Interviewer: The target is the bacterial phosphoribosylformylglycinamidine synthase subunit PurS.

Target sequence: MKEFKVKVEVRLKPVVLDPQGKSVLSALANLGFEEVHDARVGKLIELRIKDGSAEGVRNRVDEMCRKLLSNPVIEDFVVNIEE

Starting minibinder sequence: GEEEEEVLSLEEIKEAIIFDIKFYAVVLGEDLDYLIEMVENASLETLEEVINEVFSRLDEAVREVLNSEYLLFRISMERELYKALLKALKEALQ

Designer: The structures and outcomes here are computed, so they are plausible predictions that no measurement has verified.

Interviewer: Is E2T+A16N in the binder expected to enhance or reduce affinity?

Designer: It is expected to reduce it greatly. The mutant has no reliable docked position. In the starting design, our reference, loop residue E2 makes no lasting contact, while A16 in helix 1 rests against target V73 and hydrogen-bonds through its backbone to target N71. Asparagine may crowd that close approach.

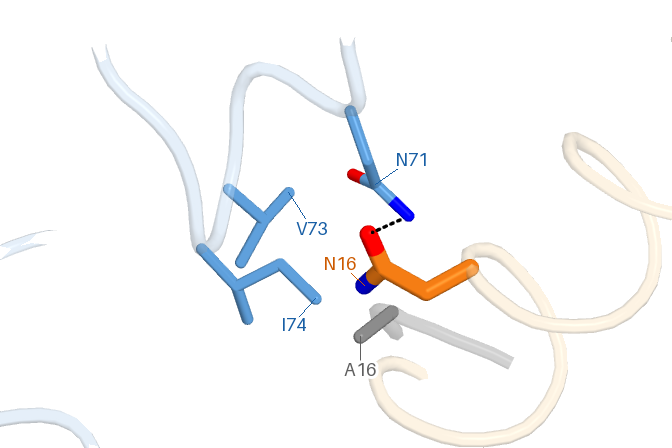
A16N beside target N71, V73 and I74, with the old side chain gray, the new one orange and target residues blue. Only one of the repeated predictions is pictured each time, with dashes for its possible hydrogen bonds; the text counts only contacts that most of the models share.

Interviewer: Does E15V+L81W weaken the binder's hold?

Designer: Yes, the predicted hold is much weaker, with no dependable binding arrangement. Binder E15 in helix 1 normally touches target V73, and L81 in helix 4 meets target P19. Tryptophan could be too bulky, and valine favors helices less than glutamate, so either could be responsible.

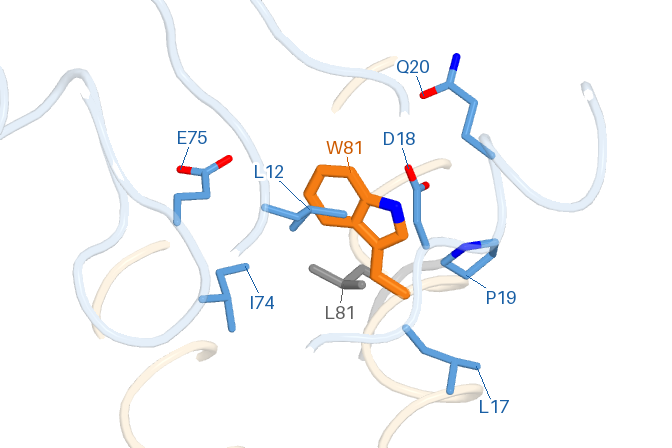
L81W with target L17, P19, Q20 and I74.

Interviewer: Is binding lost with E15F+Y82D?

Designer: Predicted binding declines, and the placement becomes uncertain. Besides altering the binder's contact with target V73, this removes Y82 from helix 4, where it hydrogen-bonds to target N71 and lies against target I74. A short, charged aspartate probably cannot do both jobs.

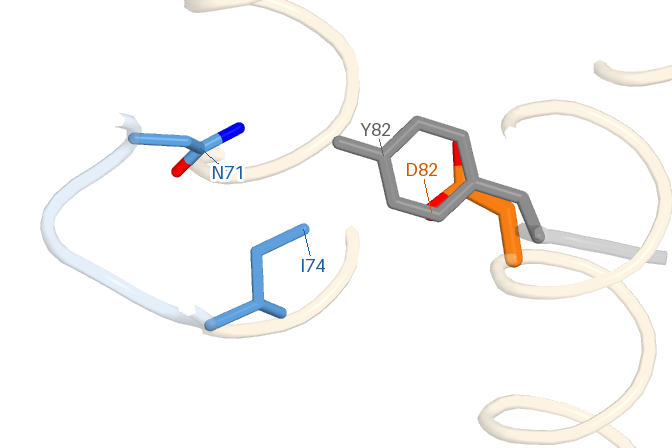
Y82D with target N71 and I74.

Interviewer: My colleague thinks E15Q+A16L binds more poorly than the reference. Is that so?

Designer: Yes, far more poorly in the model, which finds no convincing fit. Both binder residues normally touch target V73. Glutamine keeps glutamate's shape, so I suspect leucine, whose bulk could push the binder's backbone away from target N71.

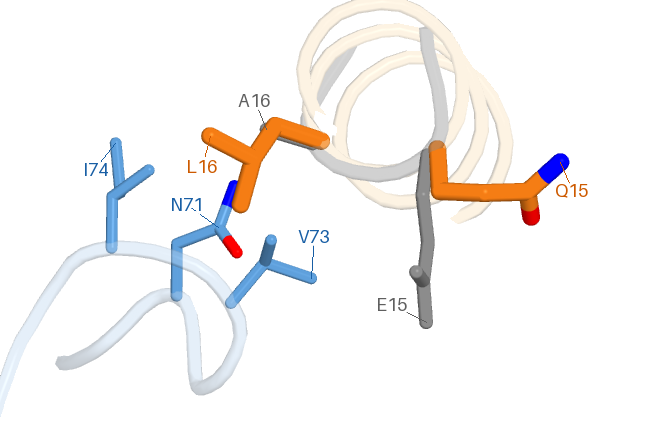
A16L and E15Q laid onto the earlier design's pose, with target N71, V73 and I74.

Interviewer: Up, down or flat: binding after E6R+F19H?

Designer: Flat, by prediction, so the reference stays. Binder loop position 6 still touches target V15 and hydrogen-bonds to it backbone to backbone, which needs no particular charge. In helix 1, histidine keeps phenylalanine's contacts with target N71 and P72 and adds V73. One flat ring seems able to replace another.

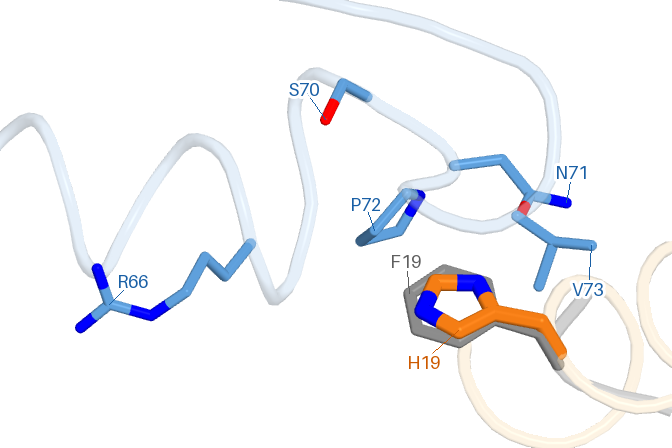
F19H with target N71, P72 and V73.

Interviewer: Does E2N+E15K hurt binding?

Designer: No, predicted binding is essentially unchanged. Binder position 2 still has no stable partner, and K15 leans on target V73 as glutamate does. That contact probably uses the side chain's carbon stem, whatever the charge at its tip.

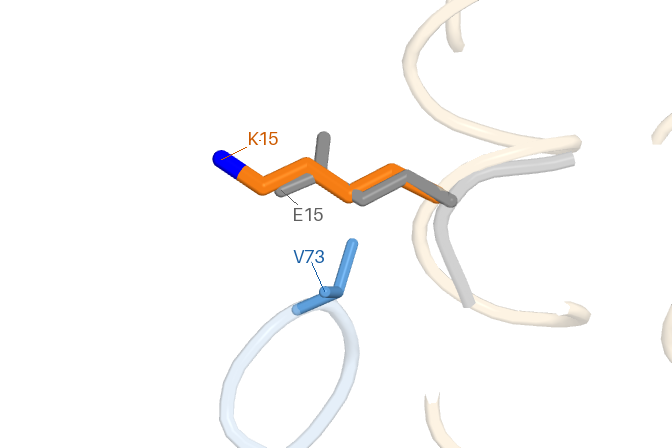
E15K with target V73.

Interviewer: Should E2R+F19L enhance or reduce affinity?

Designer: Affinity is expected to fall. Binder R2 forms no lasting contact, and L19 retains those with target N71 and P72, so the contacts offer no clear explanation. Branched leucine may fit that surface less well than a flat ring.

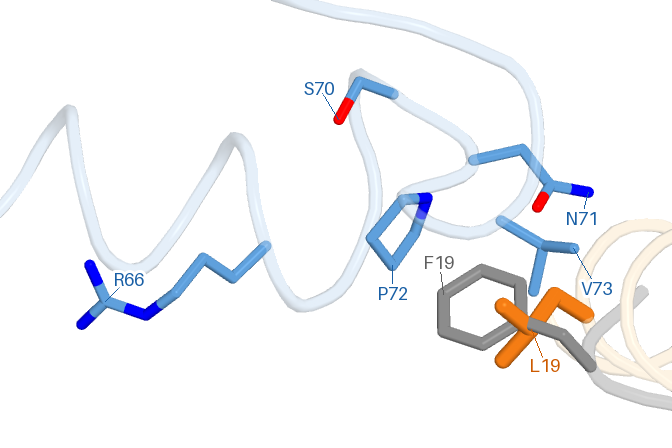
F19L with target S70, N71 and P72.

Interviewer: Does D20T+A84F loosen the hold?

Designer: Yes, the modelled hold is looser. T20 in binder helix 1 preserves aspartate's hydrogen bond to target N71. In helix 4, alanine touches target P19, while F84 also reaches L17 and K22. The broader contact does not pay off; perhaps the ring crowds the site, or threonine's bond is poorer.

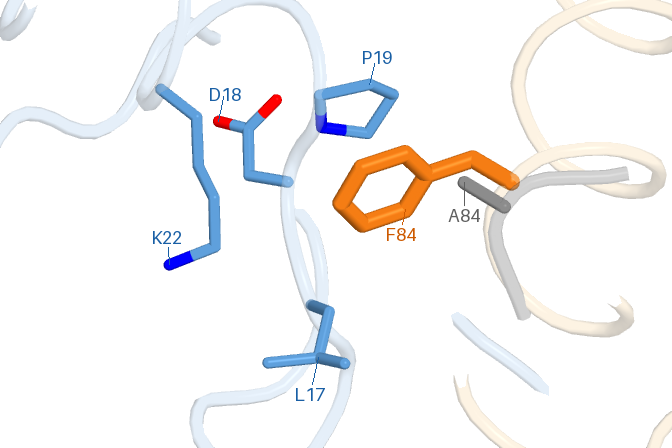
A84F with target L17, P19 and K22.

Interviewer: Is binding lost with E4Y+A16T?

Designer: Predicted binding drops sharply, with no trustworthy docking. Binder loop residue E4 only grazes target P14 and V15, whereas A16 sits close to target N71 and V73. Asparagine, leucine and threonine at 16 all accompany large losses. Each comes with another substitution, but together they suggest a tight space.

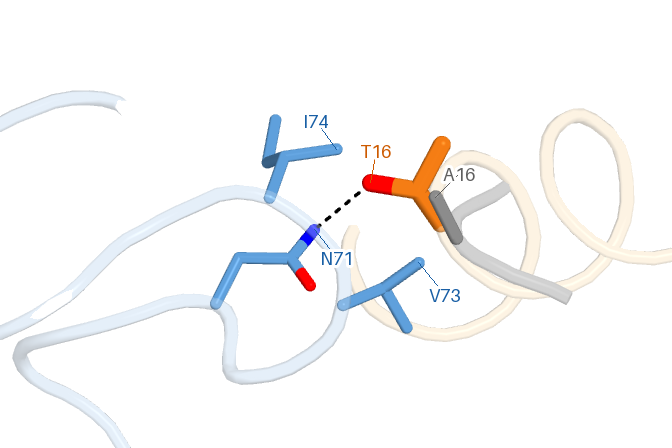
A16T with target N71, V73 and I74.

Interviewer: Would my colleague be right that E5Y+R74M binds more poorly than the reference?

Designer: No, it is predicted to bind far more strongly and becomes the reference. Binder loop residue E5 touches target L17 and forms salt bridges with K22 and R40. Tyrosine gives up the bridges and spreads across target V15, V16 and L17. Covering that greasy stretch may be worth more than exposed charge pairs.

In helix 4, M74 loses arginine's faint contact with target L68, while binder F19 and V26 now settle against that leucine. Either substitution could contribute.

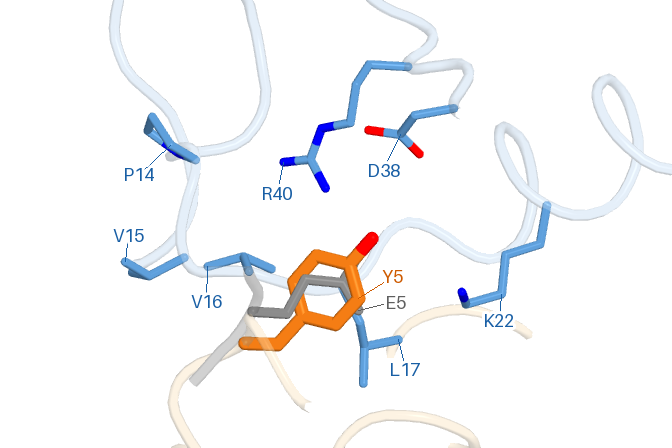
E5Y with target V15, V16, L17, K22 and R40.

Interviewer: Up, down or flat after F19T+E80M?

Designer: Far down, in the prediction. Binder F19 spans target L68, S70, N71 and P72, but threonine reaches only N71 and V73, and binder V26 loses L68 too. In helix 4, M80 meets target P19 more fully than glutamate, apparently without making up for the missing ring.

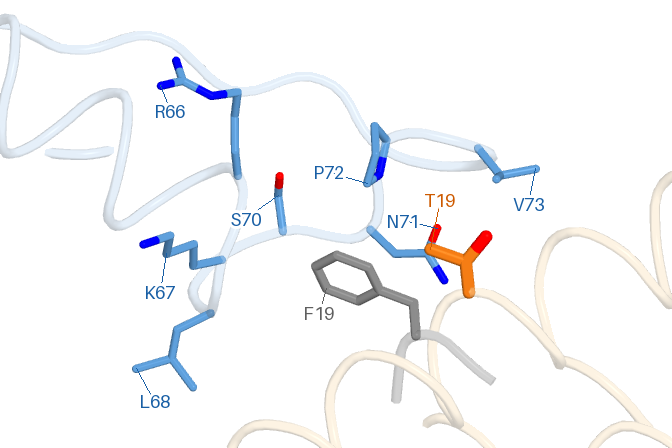
F19T with target L68, S70, N71, P72 and V73.

Interviewer: Does E15V+M77L hurt binding?

Designer: Yes, it hurts predicted binding badly. Binder V15 still touches target V73, and L77 in helix 4 touches target Q20 as methionine does, so the contacts leave this unexplained. Valine may unsettle helix 1, or leucine may suit the polar glutamine poorly.

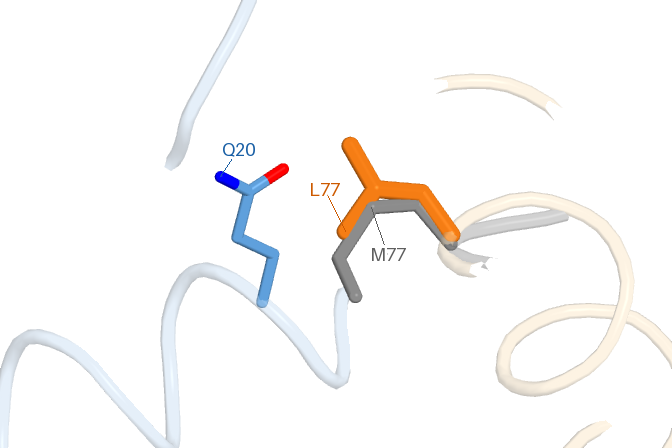
M77L with target Q20.

Interviewer: Would you expect Y5V+E12G to enhance or reduce affinity?

Designer: I expect a large reduction. At binder position 5, valine keeps target L17 but loses V15 and V16, so greasiness without reach seems insufficient. Binder F19 also loses target L68. Position 12 only brushes target V73 either way, though glycine could destabilize helix 1.

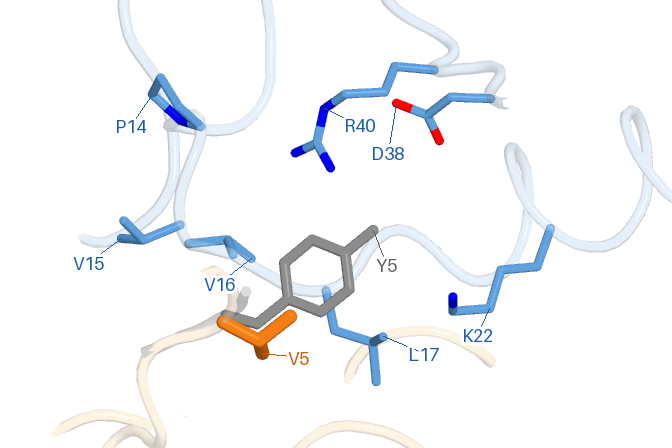
Y5V with target V15, V16 and L17.

Interviewer: Does F19Y+A84L weaken the hold?

Designer: Yes, the computed hold is much weaker. Binder Y19 gains hydrogen bonds to the backbone of target R66 and S70 but leaves L68. Binder V26 also loses target L68, and Y82 loses its bond to target N71. Binder L84 and E80 now press on target P19. The added hydroxyl or the bulkier leucine may shift the binder, costing more than the new bonds repay.

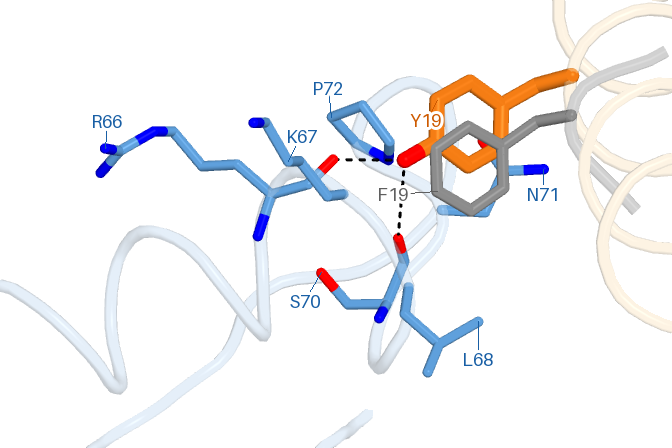
F19Y with target R66, L68, S70, N71 and P72.

Interviewer: Is binding lost with E15F+E80D?

Designer: No, it is predicted to be preserved. Binder F15 maintains the contact with target V73, D80 skims target P19 as glutamate does, and binder L81 gains target L17. Since phenylalanine is tolerated here, Y82D looks the likelier cause of the earlier E15F+Y82D decline.

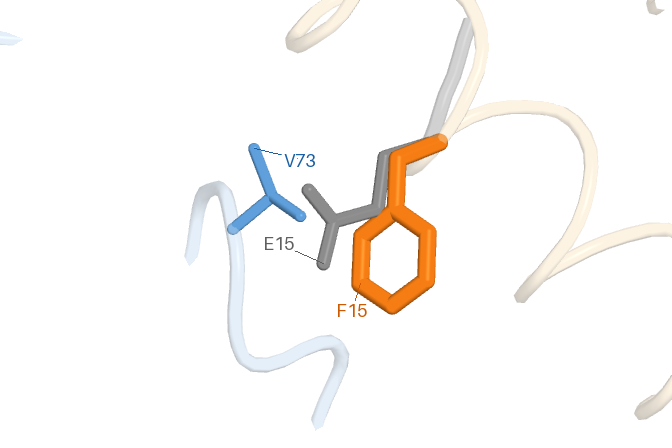
E15F with target V73.

Interviewer: My colleague suspects E4D+E12L binds more poorly than the reference. Do you agree?

Designer: Yes, the predicted loss is large. Binder D4 drops glutamate's slight contact with target V15, and L12 only brushes target V73 and I74. Binder A16 gains target I74 and L85 gains target V16, but the binder's loop slips: Y5 loses target V15 and V16, and E6 loses its backbone bond to V15. That slippage probably matters most, whichever substitution causes it.

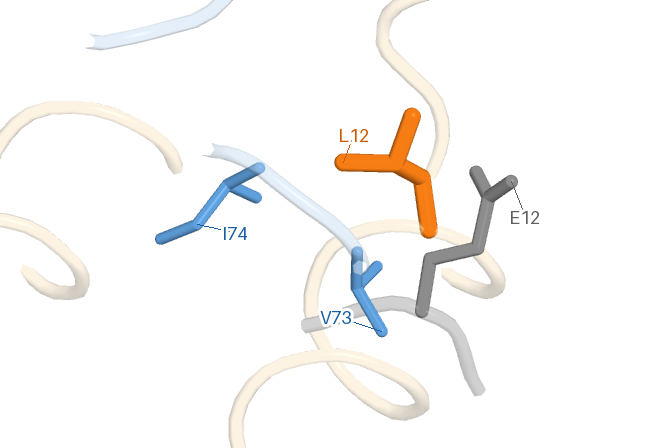
E12L with target V73 and I74.

Interviewer: Up, down or flat for E15K+M77N?

Designer: Up, by prediction, and this mutant becomes the reference. Binder M77 merely rests against target Q20, whereas asparagine hydrogen-bonds to it, amide to amide. Binder K15 has only a light contact with target V73. As the earlier E15K mutant is neutral, the new bond is the likelier explanation, although neither substitution appears alone.

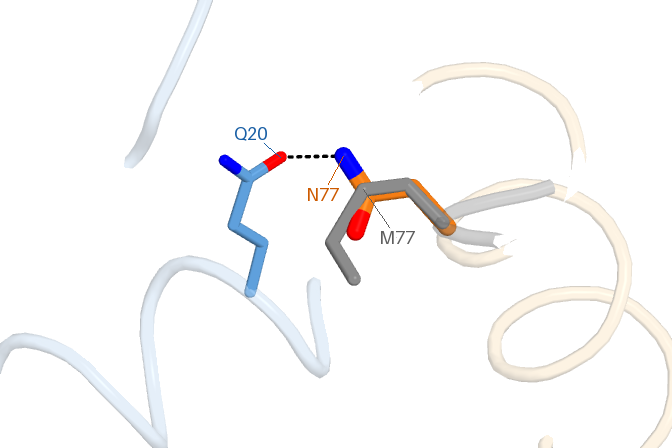
M77N with target Q20.

Interviewer: Does E6K+E49D hurt binding?

Designer: No, modelled binding is about the same, and the reference stays. Binder K6 keeps both the backbone bond and the packing with target V15, as arginine does. Position 49 in binder helix 3 has no persistent target contact with either side chain.

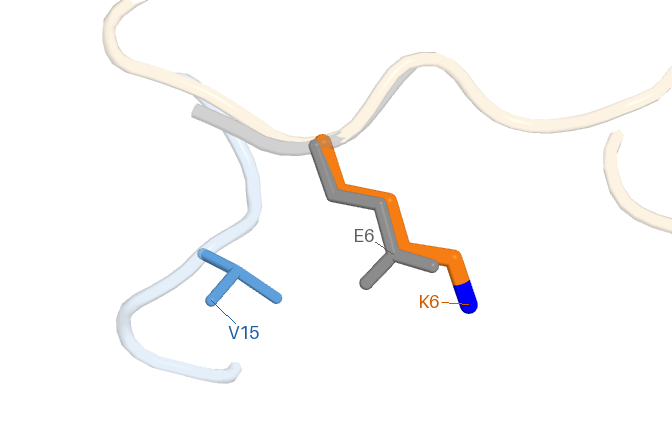
E6K with target V15.

Interviewer: Is V26T+I75A expected to enhance or reduce affinity?

Designer: Neither is expected. In binder helix 1, threonine resembles valine in shape and still meets target L68. Position 75 in helix 4 makes no regular contact as either isoleucine or alanine.

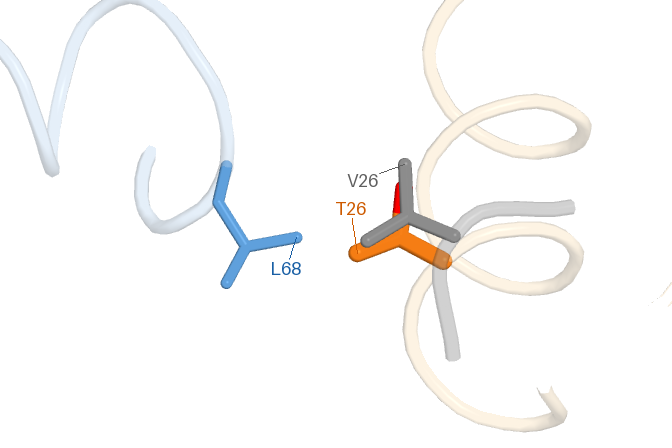
V26T with target L68.

Interviewer: Which design is best overall?

Designer: The one carrying E5Y+R74M and E15K+M77N. It has a confidently modelled interface and is predicted to bind far better than the start.

Final sequence: GEEEYEVLSLEEIKKAIIFDIKFYAVVLGEDLDYLIEMVENASLETLEEVINEVFSRLDEAVREVLNSEYLLFMISNERELYKALLKALKEALQ

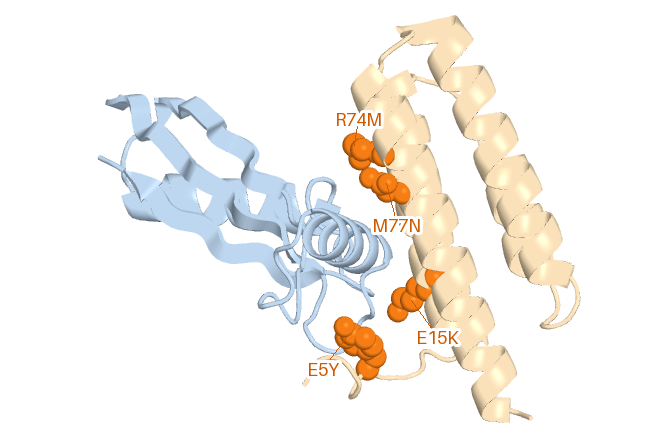
The whole final complex, with the target pale blue, the binder pale orange and side chains that differ from the start as orange spheres.

Interviewer: What does this target want from a binder?

Designer: The predictions favor covering two patches. Along target V15 to L17, they favor a large aromatic at binder position 5, supported by L85, and a backbone bond from position 6, where either charge works. Beside this stretch, binder L81 meets target P19, and a polar amide at 77 suits target Q20.

Around target L68 to I74, they favor a small alanine at binder 16, a flat ring such as phenylalanine at 19, and F23 and a valine-sized residue at 26 against target L68. Target N71 anchors this patch, hydrogen-bonding with binder D20, Y82 and the backbone of A16.

With the caution that all substitutions come in pairs, the predictions disfavor extra bulk at binder 16, 81 or 84, valine at 5 or 15, leucine, threonine or tyrosine at 19, and aspartate at 82. New contacts seem not to help when they pull the binder off target V15 or L68.